Nanobody design against the putative mRNA interferase YoeB

The target is YoeB, a putative mRNA interferase from Ignavibacteria, and the sequence used may be a single domain of the protein. The binder is a 124-residue nanobody (VHH), numbered sequentially along its chain.

Target sequence: MFWADESVKQLDELKKSKIENLDLYLTKIIELLESIKKDPFKGLGKPEPLKEYYPKSWSRRINKKDRLIYKIEKDKVYIISIIGHYD

Starting nanobody: QVQLVESGGGSVQAGGSLRLSCAASGSILDSNKMAWFRQAPGKGREGVAVIFFGPQAPDAVKGRFTISQDNAKNTLYLQMNSLKPEDTAMYYCAAVDLDFPRNGKKYRLDIAYWGQGTQVTVSS

Predicted complex (target, then binder):
């Protein structure tokens, strides 16, 4: 898996914020990544294609507010964003 | 070569308790963040207790499951109390690679090692 620069910045910001449930947030991301490895288009987090990035980009739900945004190119998975969501 | 070995699973009545152990090889506890995951039949693996920056548990098991580790014994523990039938699952010890490499490499947030699992069955 490959992490885009924005997703790396978001991970750094998330760690520095010391949010109360950071460890559980990271754990949810791990669960979604394991699910994506098995099948990029099915599994945990209600996988949905993004209209503006279809078929390149997909989302999975981290919580009510935040989405894991990723794209698949040539059988590689790229992590685009881990904070916020596209609608 | 086996890096993580779970034990302590078994069958128990609802309301009962179990303590799971995870024996780690080498320096796994020193080099990794540790977690317990579970997987019920037909479901994905879900985290049920983690120690990344401090012990945490999700709402479904909060107050009932407690994670701890003993680096001197190279062992991770999960104390499970007030067990419910919905806690029935295969329980896995996991070593998490939460690495922030220098030299321009990107973050890793990945499972470095999975244990083979220990079955917990809770009957009503």

The site is largely helical. It includes the target's Val8, Leu11 and Lys15, the stretch from Leu22 to Lys37, and Trp3 in a loop. In the starting design, CDR2 sits around the target's Asp23, framework residues lie against its Thr27, Glu31 and Glu34, and CDR3 covers the surface from its Trp3 and Leu11 across to Ile30.

Every structure and binding outcome described here is a computational prediction, with no measurement behind it. Each step makes a mutation in the incumbent, the best nanobody so far, and is judged against it.

Step 1. Our model estimates that F100Y, in CDR3, does not appreciably change binding. The binder's Phe100 rests against the target's Leu11 and Lys15, whereas tyrosine only grazes Lys15. The added hydroxyl brings no new contact, and the lost ones carry no evident cost in this background. The starting design remains the incumbent.

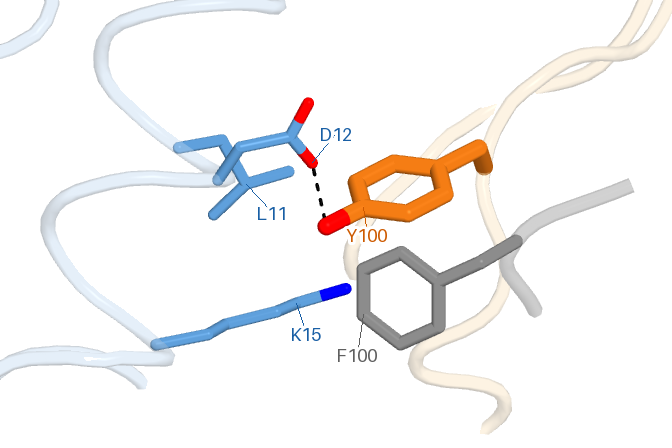
F100Y near the target's Leu11, Asp12 and Lys15, with the old side chain in gray, the new one in orange and target residues in blue. Only one of the repeated predictions is pictured each time, with dashes for its possible hydrogen bonds; the text counts only contacts that most of the models share.

Step 2. I111L, also in CDR3, is predicted to be binding-neutral. Isoleucine contacts the target's Ile30, and leucine extends this to Leu33. Other gains include a salt bridge from the binder's Asp99 to the target's Lys15, but the binder's Phe52, Gln56 and Leu109 lose touch with the target's Ile30, Leu24 and Ile29, respectively. These changes may cancel out, and the mutation is not kept.

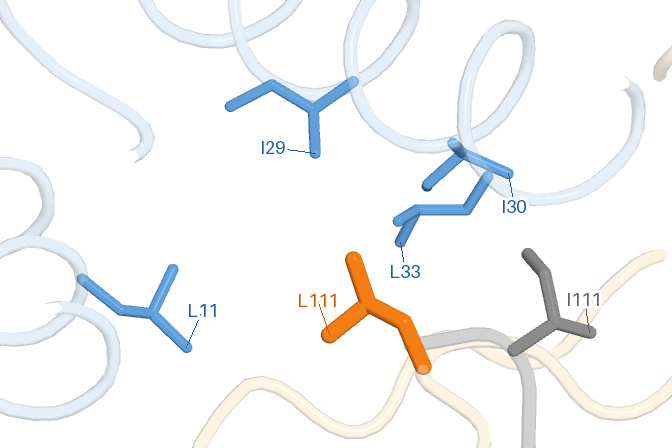
I111L with the target's Leu11, Ile29, Ile30 and Leu33, the old binder overlaid on the new pose.

Step 3. Following I111V, the modelled complex shows improved binding. Valine is one carbon smaller than isoleucine and only brushes the target's Ile30 and Glu34, so added contact does not explain the gain. A smaller hydrophobic side chain may let the surrounding loop settle more comfortably. The I111V design becomes the incumbent.

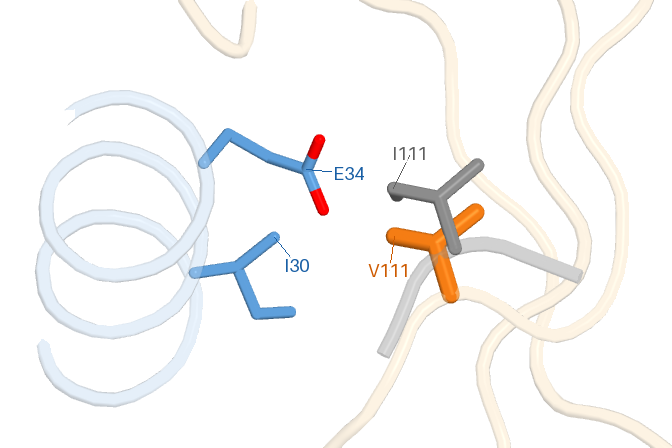
I111V beside the target's Ile30 and Glu34.

Step 4. The model suggests that K105G leaves affinity about where it was. Neither lysine nor glycine at this CDR3 position makes a lasting contact with the target, which fits the small effect of removing a whole charged side chain. The binder's framework Phe37 picks up the target's Glu31, without evident benefit. The incumbent stands.

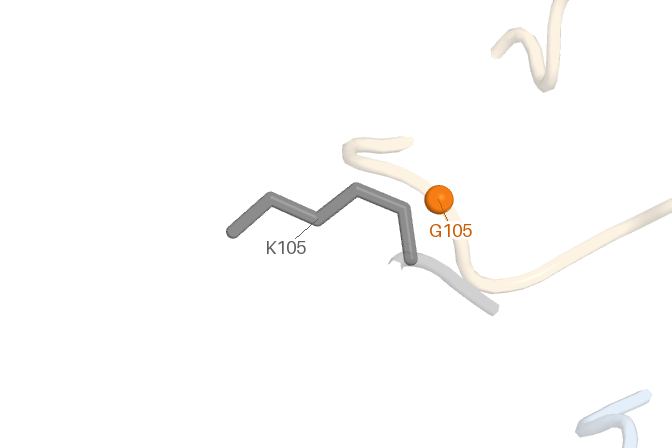
K105G, with no target residue close enough to be drawn.

Step 5. Our model estimates that F52W, in CDR2, diminishes binding. The binder's Phe52 lies against the target's Asp23, Leu26 and Ile30. Tryptophan keeps these neighbors and adds a backbone hydrogen bond to Asp23, so the contacts alone do not account for the loss. The larger ring may fit this surface less well. Phe52 stays.

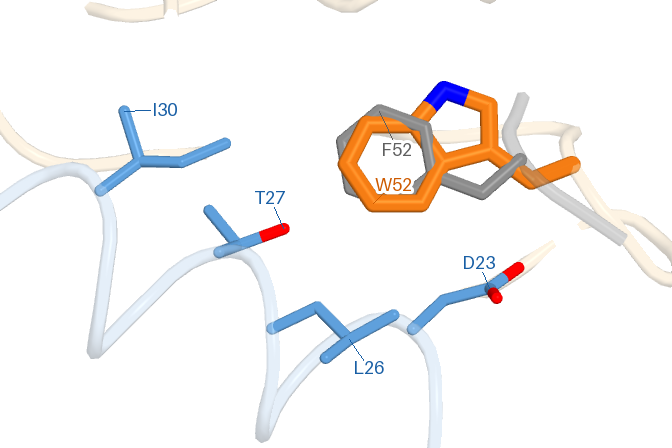
F52W among the target's Asp23, Leu26, Thr27 and Ile30.

Step 6. K106I, in CDR3, is a large predicted loss for binding. Lysine lies along the target's Phe2, while isoleucine meets its Trp3 instead, and the binder's Arg108 loses its own contact with Trp3. So modest an exchange hardly explains the size of the drop, although a branched hydrophobic residue might alter the loop's shape. Lys106 is retained.

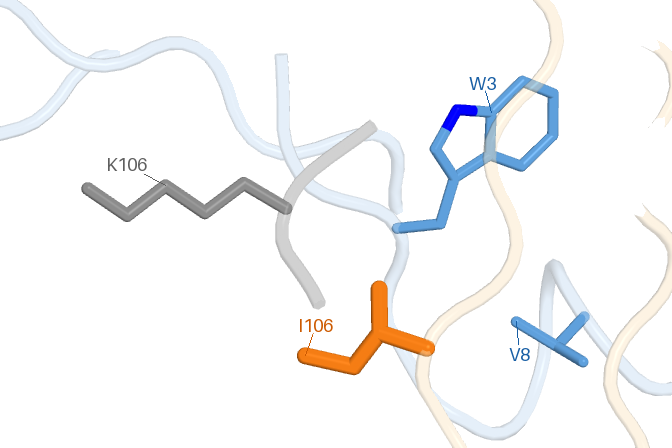
K106I near the target's Trp3 and Val8, the old binder overlaid on the new pose.

Step 7. Following Y107F, in CDR3, the complex shows improved binding in the model. Tyr107 touched the target in the starting design but has no persistent contact in the incumbent. Phenylalanine settles against the target's Trp3, Val8 and Leu11, a nonpolar patch that plausibly suits a ring with no hydroxyl to bury. The binder's Phe100 and Pro101 also gain contacts with the target's Lys15 and Val8, respectively, while its Arg108 leaves Trp3. The incumbent is now I111V+Y107F.

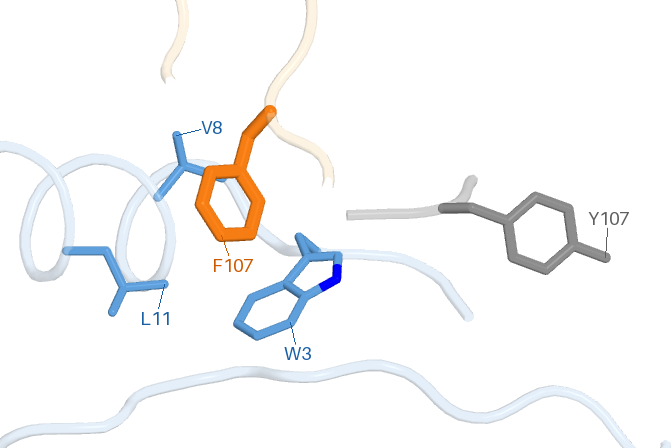
Y107F with the target's Trp3, Val8 and Leu11, the old binder overlaid on the new pose.

Step 8. The model suggests that F107T leaves affinity lower than before. Threonine still touches the target's Trp3 but gives up Val8 and Leu11, probably because it is too short and polar to cover the patch. New CDR2 contacts with the target's Asp23, including backbone hydrogen bonds from the binder's Phe52 and Gly54, do not make up the difference. Phe107 stays.

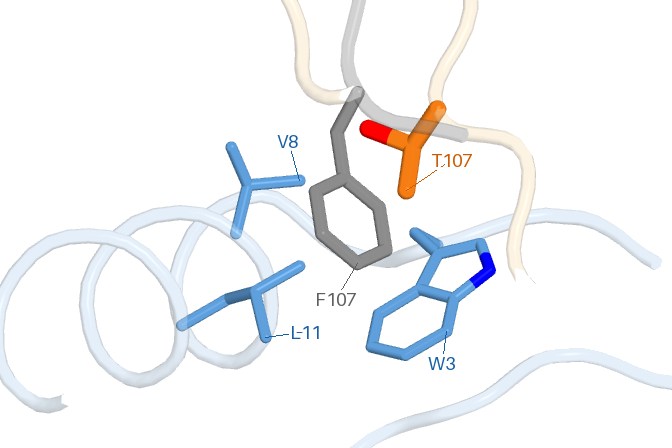
F107T facing the target's Trp3, Val8 and Leu11.

Step 9. Our model estimates that V111H sharply diminishes binding. Valine sits lightly against the target's Ile30 and Glu34, but with histidine the nanobody cannot be placed reliably, so no new contacts can be assigned. Since valine, isoleucine and leucine are all accommodated here, the bulkier, polar ring is the likely problem. Val111 is retained.

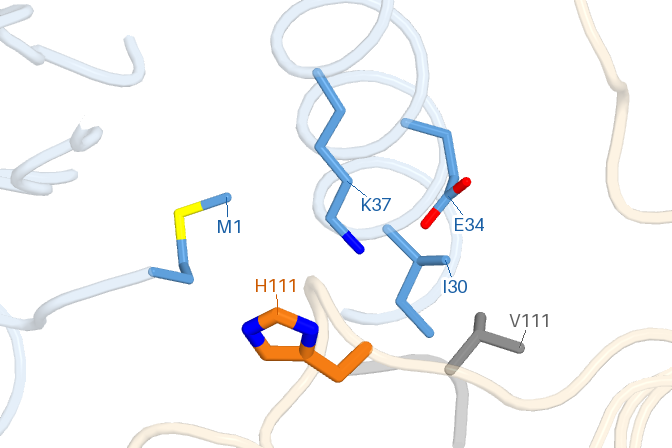
V111H overlaid on the earlier design's pose, with the target's Met1, Ile30, Glu34 and Lys37.

Step 10. F52Y is a predicted loss for binding. Tyrosine keeps the contact with the target's Asp23 and forms a hydrogen bond to Thr27, but it surrenders Leu26 and Ile30. The polar bond appears to be a poor trade for that hydrophobic packing. Together with tryptophan, this suggests that the position prefers a ring no larger or more polar than phenylalanine. The incumbent is unchanged.

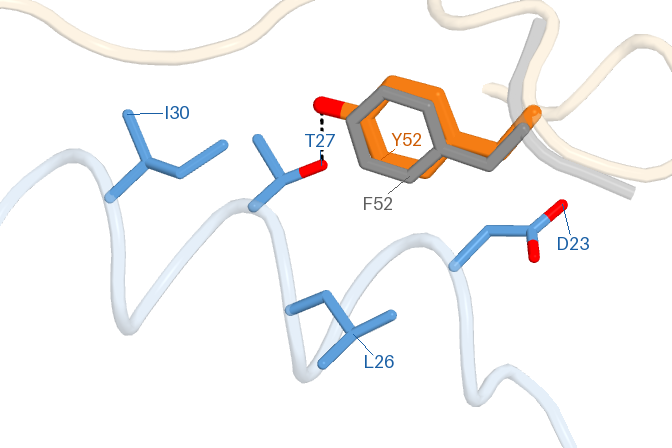
F52Y among the target's Asp23, Leu26, Thr27 and Ile30.

Step 11. Following F100Y, now made in the I111V+Y107F background, the modelled complex shows severely impaired binding. The binder's Phe100 here engages the target's Leu11, Asp12, Lys15 and Leu26, and tyrosine holds only Lys15. A new contact from the binder's Val50 to the target's Asp23 does not compensate. The same mutation was neutral in step 1, perhaps because the ring was less extensively engaged then and had less to lose. Phe100 stays.

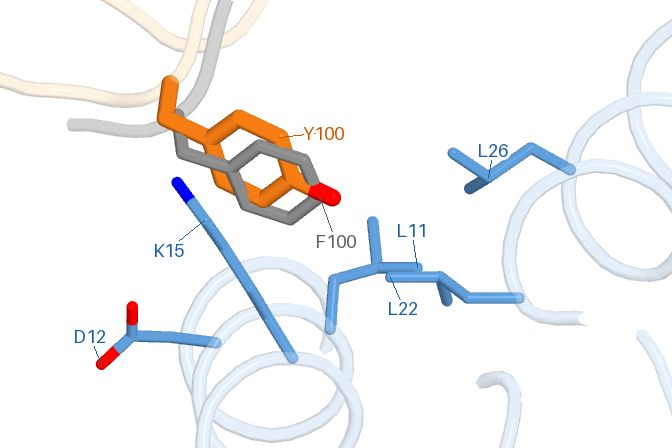
F100Y with the target's Leu11, Asp12, Lys15, Leu22 and Leu26.

Step 12. The model suggests that L98K, in CDR3, leaves affinity far lower than before. The binder's Leu98 rests on the target's Leu26, whereas the lysine variant has no dependable predicted placement. Putting a charge against a nonpolar side chain is generally costly, and that may be what happens here. The mutation is dropped.

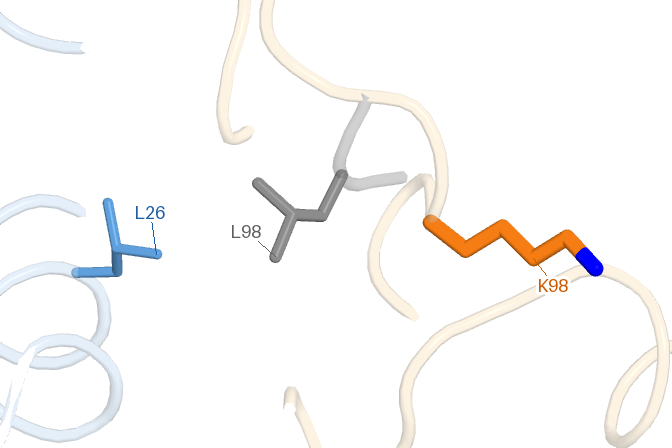
L98K overlaid on the earlier design's pose, beside the target's Leu26.

Step 13. Our model estimates that F100I diminishes binding. Isoleucine contacts the target's Lys15 and makes a backbone hydrogen bond to it, but loses the Leu11, Asp12 and Leu26 contacts of phenylalanine. Hydrophobicity alone seems insufficient, and the reach and flat shape of the ring probably matter too. The incumbent stands.

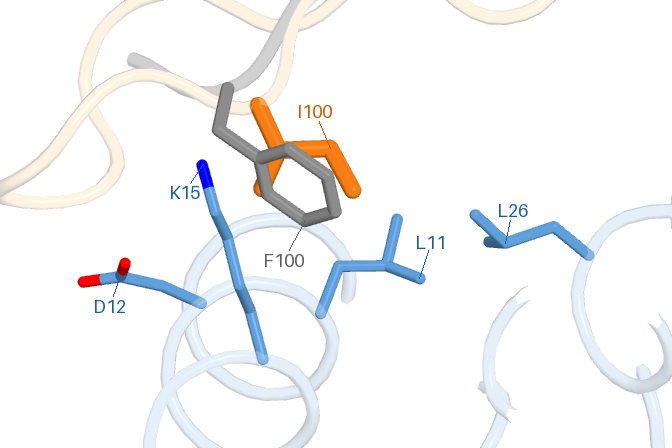
F100I with the target's Leu11, Asp12, Lys15 and Leu26.

Step 14. L98N is a large predicted loss for binding. The model again cannot settle on how the chains meet, so what replaces leucine's contact with the target's Leu26 is unknown. Asparagine is uncharged and close to leucine in size, which points to polarity in general, beyond lysine's charge, as the difficulty. Leu98 stays.

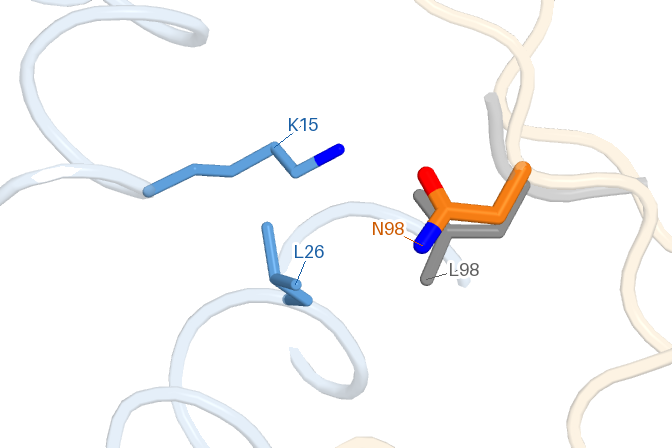
L98N near the target's Lys15 and Leu26.

Step 15. Following L109Y, in CDR3, the complex shows severely impaired binding in the model. The binder's Leu109 nestles among the target's Trp3, Ile29 and Ile30, while the tyrosine variant yields no trustworthy arrangement. A longer, rigid side chain with a polar tip may not fit this hydrophobic cluster. Leu109 is retained.

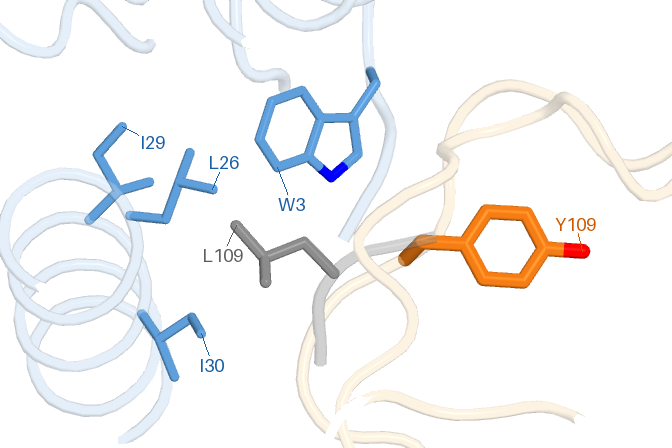
L109Y with the target's Trp3, Leu26, Ile29 and Ile30.

Step 16. The model suggests that P101R, in CDR3, leaves affinity essentially where it was. Proline touches the target's Val8, and arginine finds no steady partner, even with the target's acidic Asp12 nearby. The proline contact therefore appears dispensable. With no clear gain, the mutation is not kept.

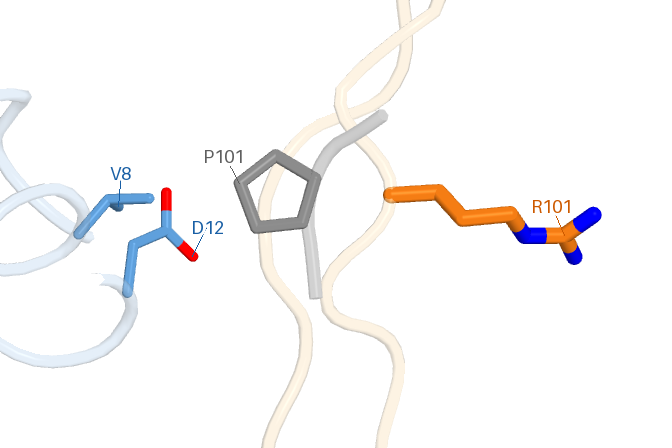
P101R near the target's Val8 and Asp12.

Step 17. Our model estimates that G54Y, in CDR2, does not noticeably change binding. Glycine just skims the target's Asp23, and tyrosine makes a backbone hydrogen bond to it. The binder's Val50 and Phe52 also gain interactions with Asp23. There seems to be room for a ring here, but the extra contacts bring no advantage, and Gly54 stays.

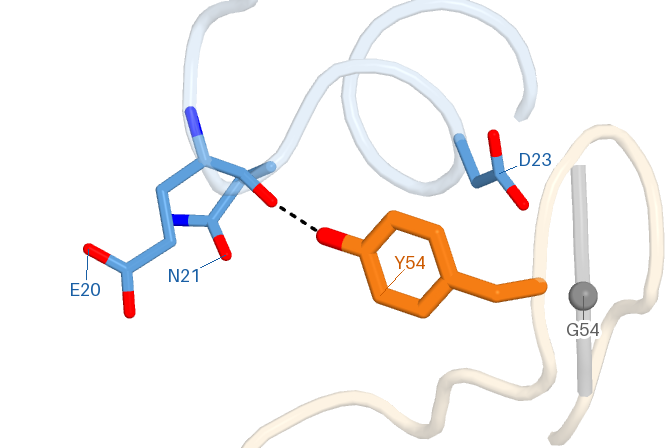
G54Y near the target's Glu20, Asn21 and Asp23.

Step 18. L109R is a large predicted loss for binding. Leucine's contacts with the target's Trp3, Ile29 and Ile30 give way to a hydrogen bond between the backbones of the binder's Arg109 and the target's Met1, and the nanobody shifts position. The binder's Leu98 and Asp99 gain polar interactions with the target's Lys15, but its Phe100 trades Lys15 for Trp3 and its Phe107 loses the target's Leu11. As with tyrosine, a larger, more polar residue seems unable to fill leucine's place. The incumbent stands.

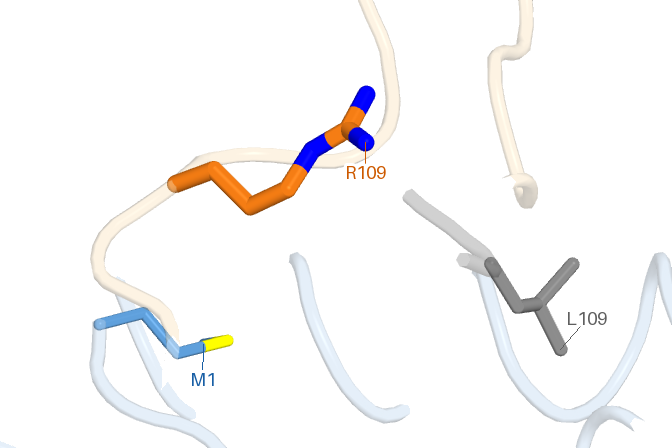
L109R with the target's Met1, the old binder overlaid on the new pose.

Step 19. Following L98M, the modelled complex shows essentially unchanged binding. Methionine preserves leucine's contact with the target's Leu26. The binder's Phe52 gains the target's Thr27, while its Leu109 loses the target's Ile29. Set beside lysine and asparagine, this suggests that position 98 needs a nonpolar side chain but allows some variation in shape. Leu98 is retained.

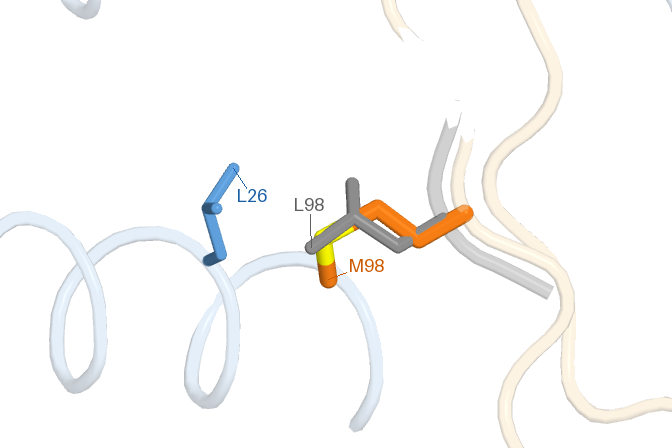
L98M beside the target's Leu26.

The best design overall is I111V+Y107F. It is predicted to bind far better than the starting nanobody, and its interface is modelled with confidence.

Final nanobody: QVQLVESGGGSVQAGGSLRLSCAASGSILDSNKMAWFRQAPGKGREGVAVIFFGPQAPDAVKGRFTISQDNAKNTLYLQMNSLKPEDTAMYYCAAVDLDFPRNGKKFRLDVAYWGQGTQVTVSS

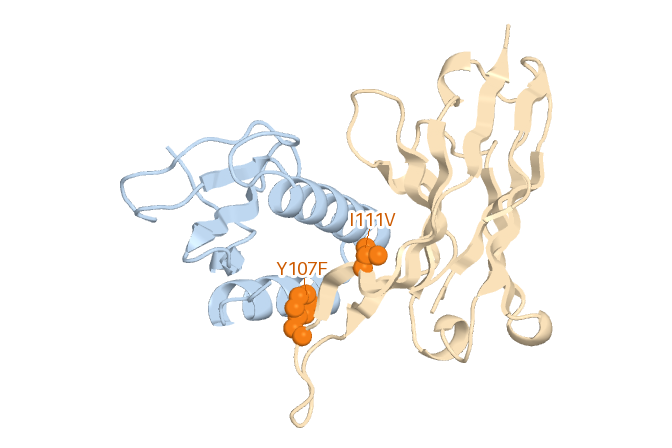
The whole final complex, with the target in pale blue, the binder in pale orange and the side chains that differ from the start as orange spheres.

For this target, the predictions favor closely fitted nonpolar side chains over the surface formed by its Trp3, Val8, Leu11, Leu26, Ile29 and Ile30. On the binder, that means phenylalanine at 107 against Trp3, Val8 and Leu11, at 100 spanning Leu11, Asp12, Lys15 and Leu26, and at 52 over Asp23, Leu26 and Ile30. Position 109 favors leucine among Trp3, Ile29 and Ile30. Position 98 takes leucine or methionine against Leu26, and position 111 does best with a small valine.

Around this core, the final model has backbone hydrogen bonds from the binder's Phe53 and Gly47 to the target's Asp23 and Glu31, respectively. The binder's Asp110 forms a salt bridge with the target's Lys37, though it also lies near the like-charged Glu34. These positions are not varied, so their contribution is unknown. Binder positions 54, 101 and 105 tolerate the mutations tried, whereas Lys106 is best left alone, for reasons that remain unclear.

The predictions argue against hydroxyls on the binder's three core phenylalanines, a larger ring at 52, shorter side chains at 100 and 107, polar residues at 98, and bulky polar ones at 109 and 111. New hydrogen bonds do not make up for lost hydrophobic packing in these models, and a mutation tolerated in one background can become costly in another.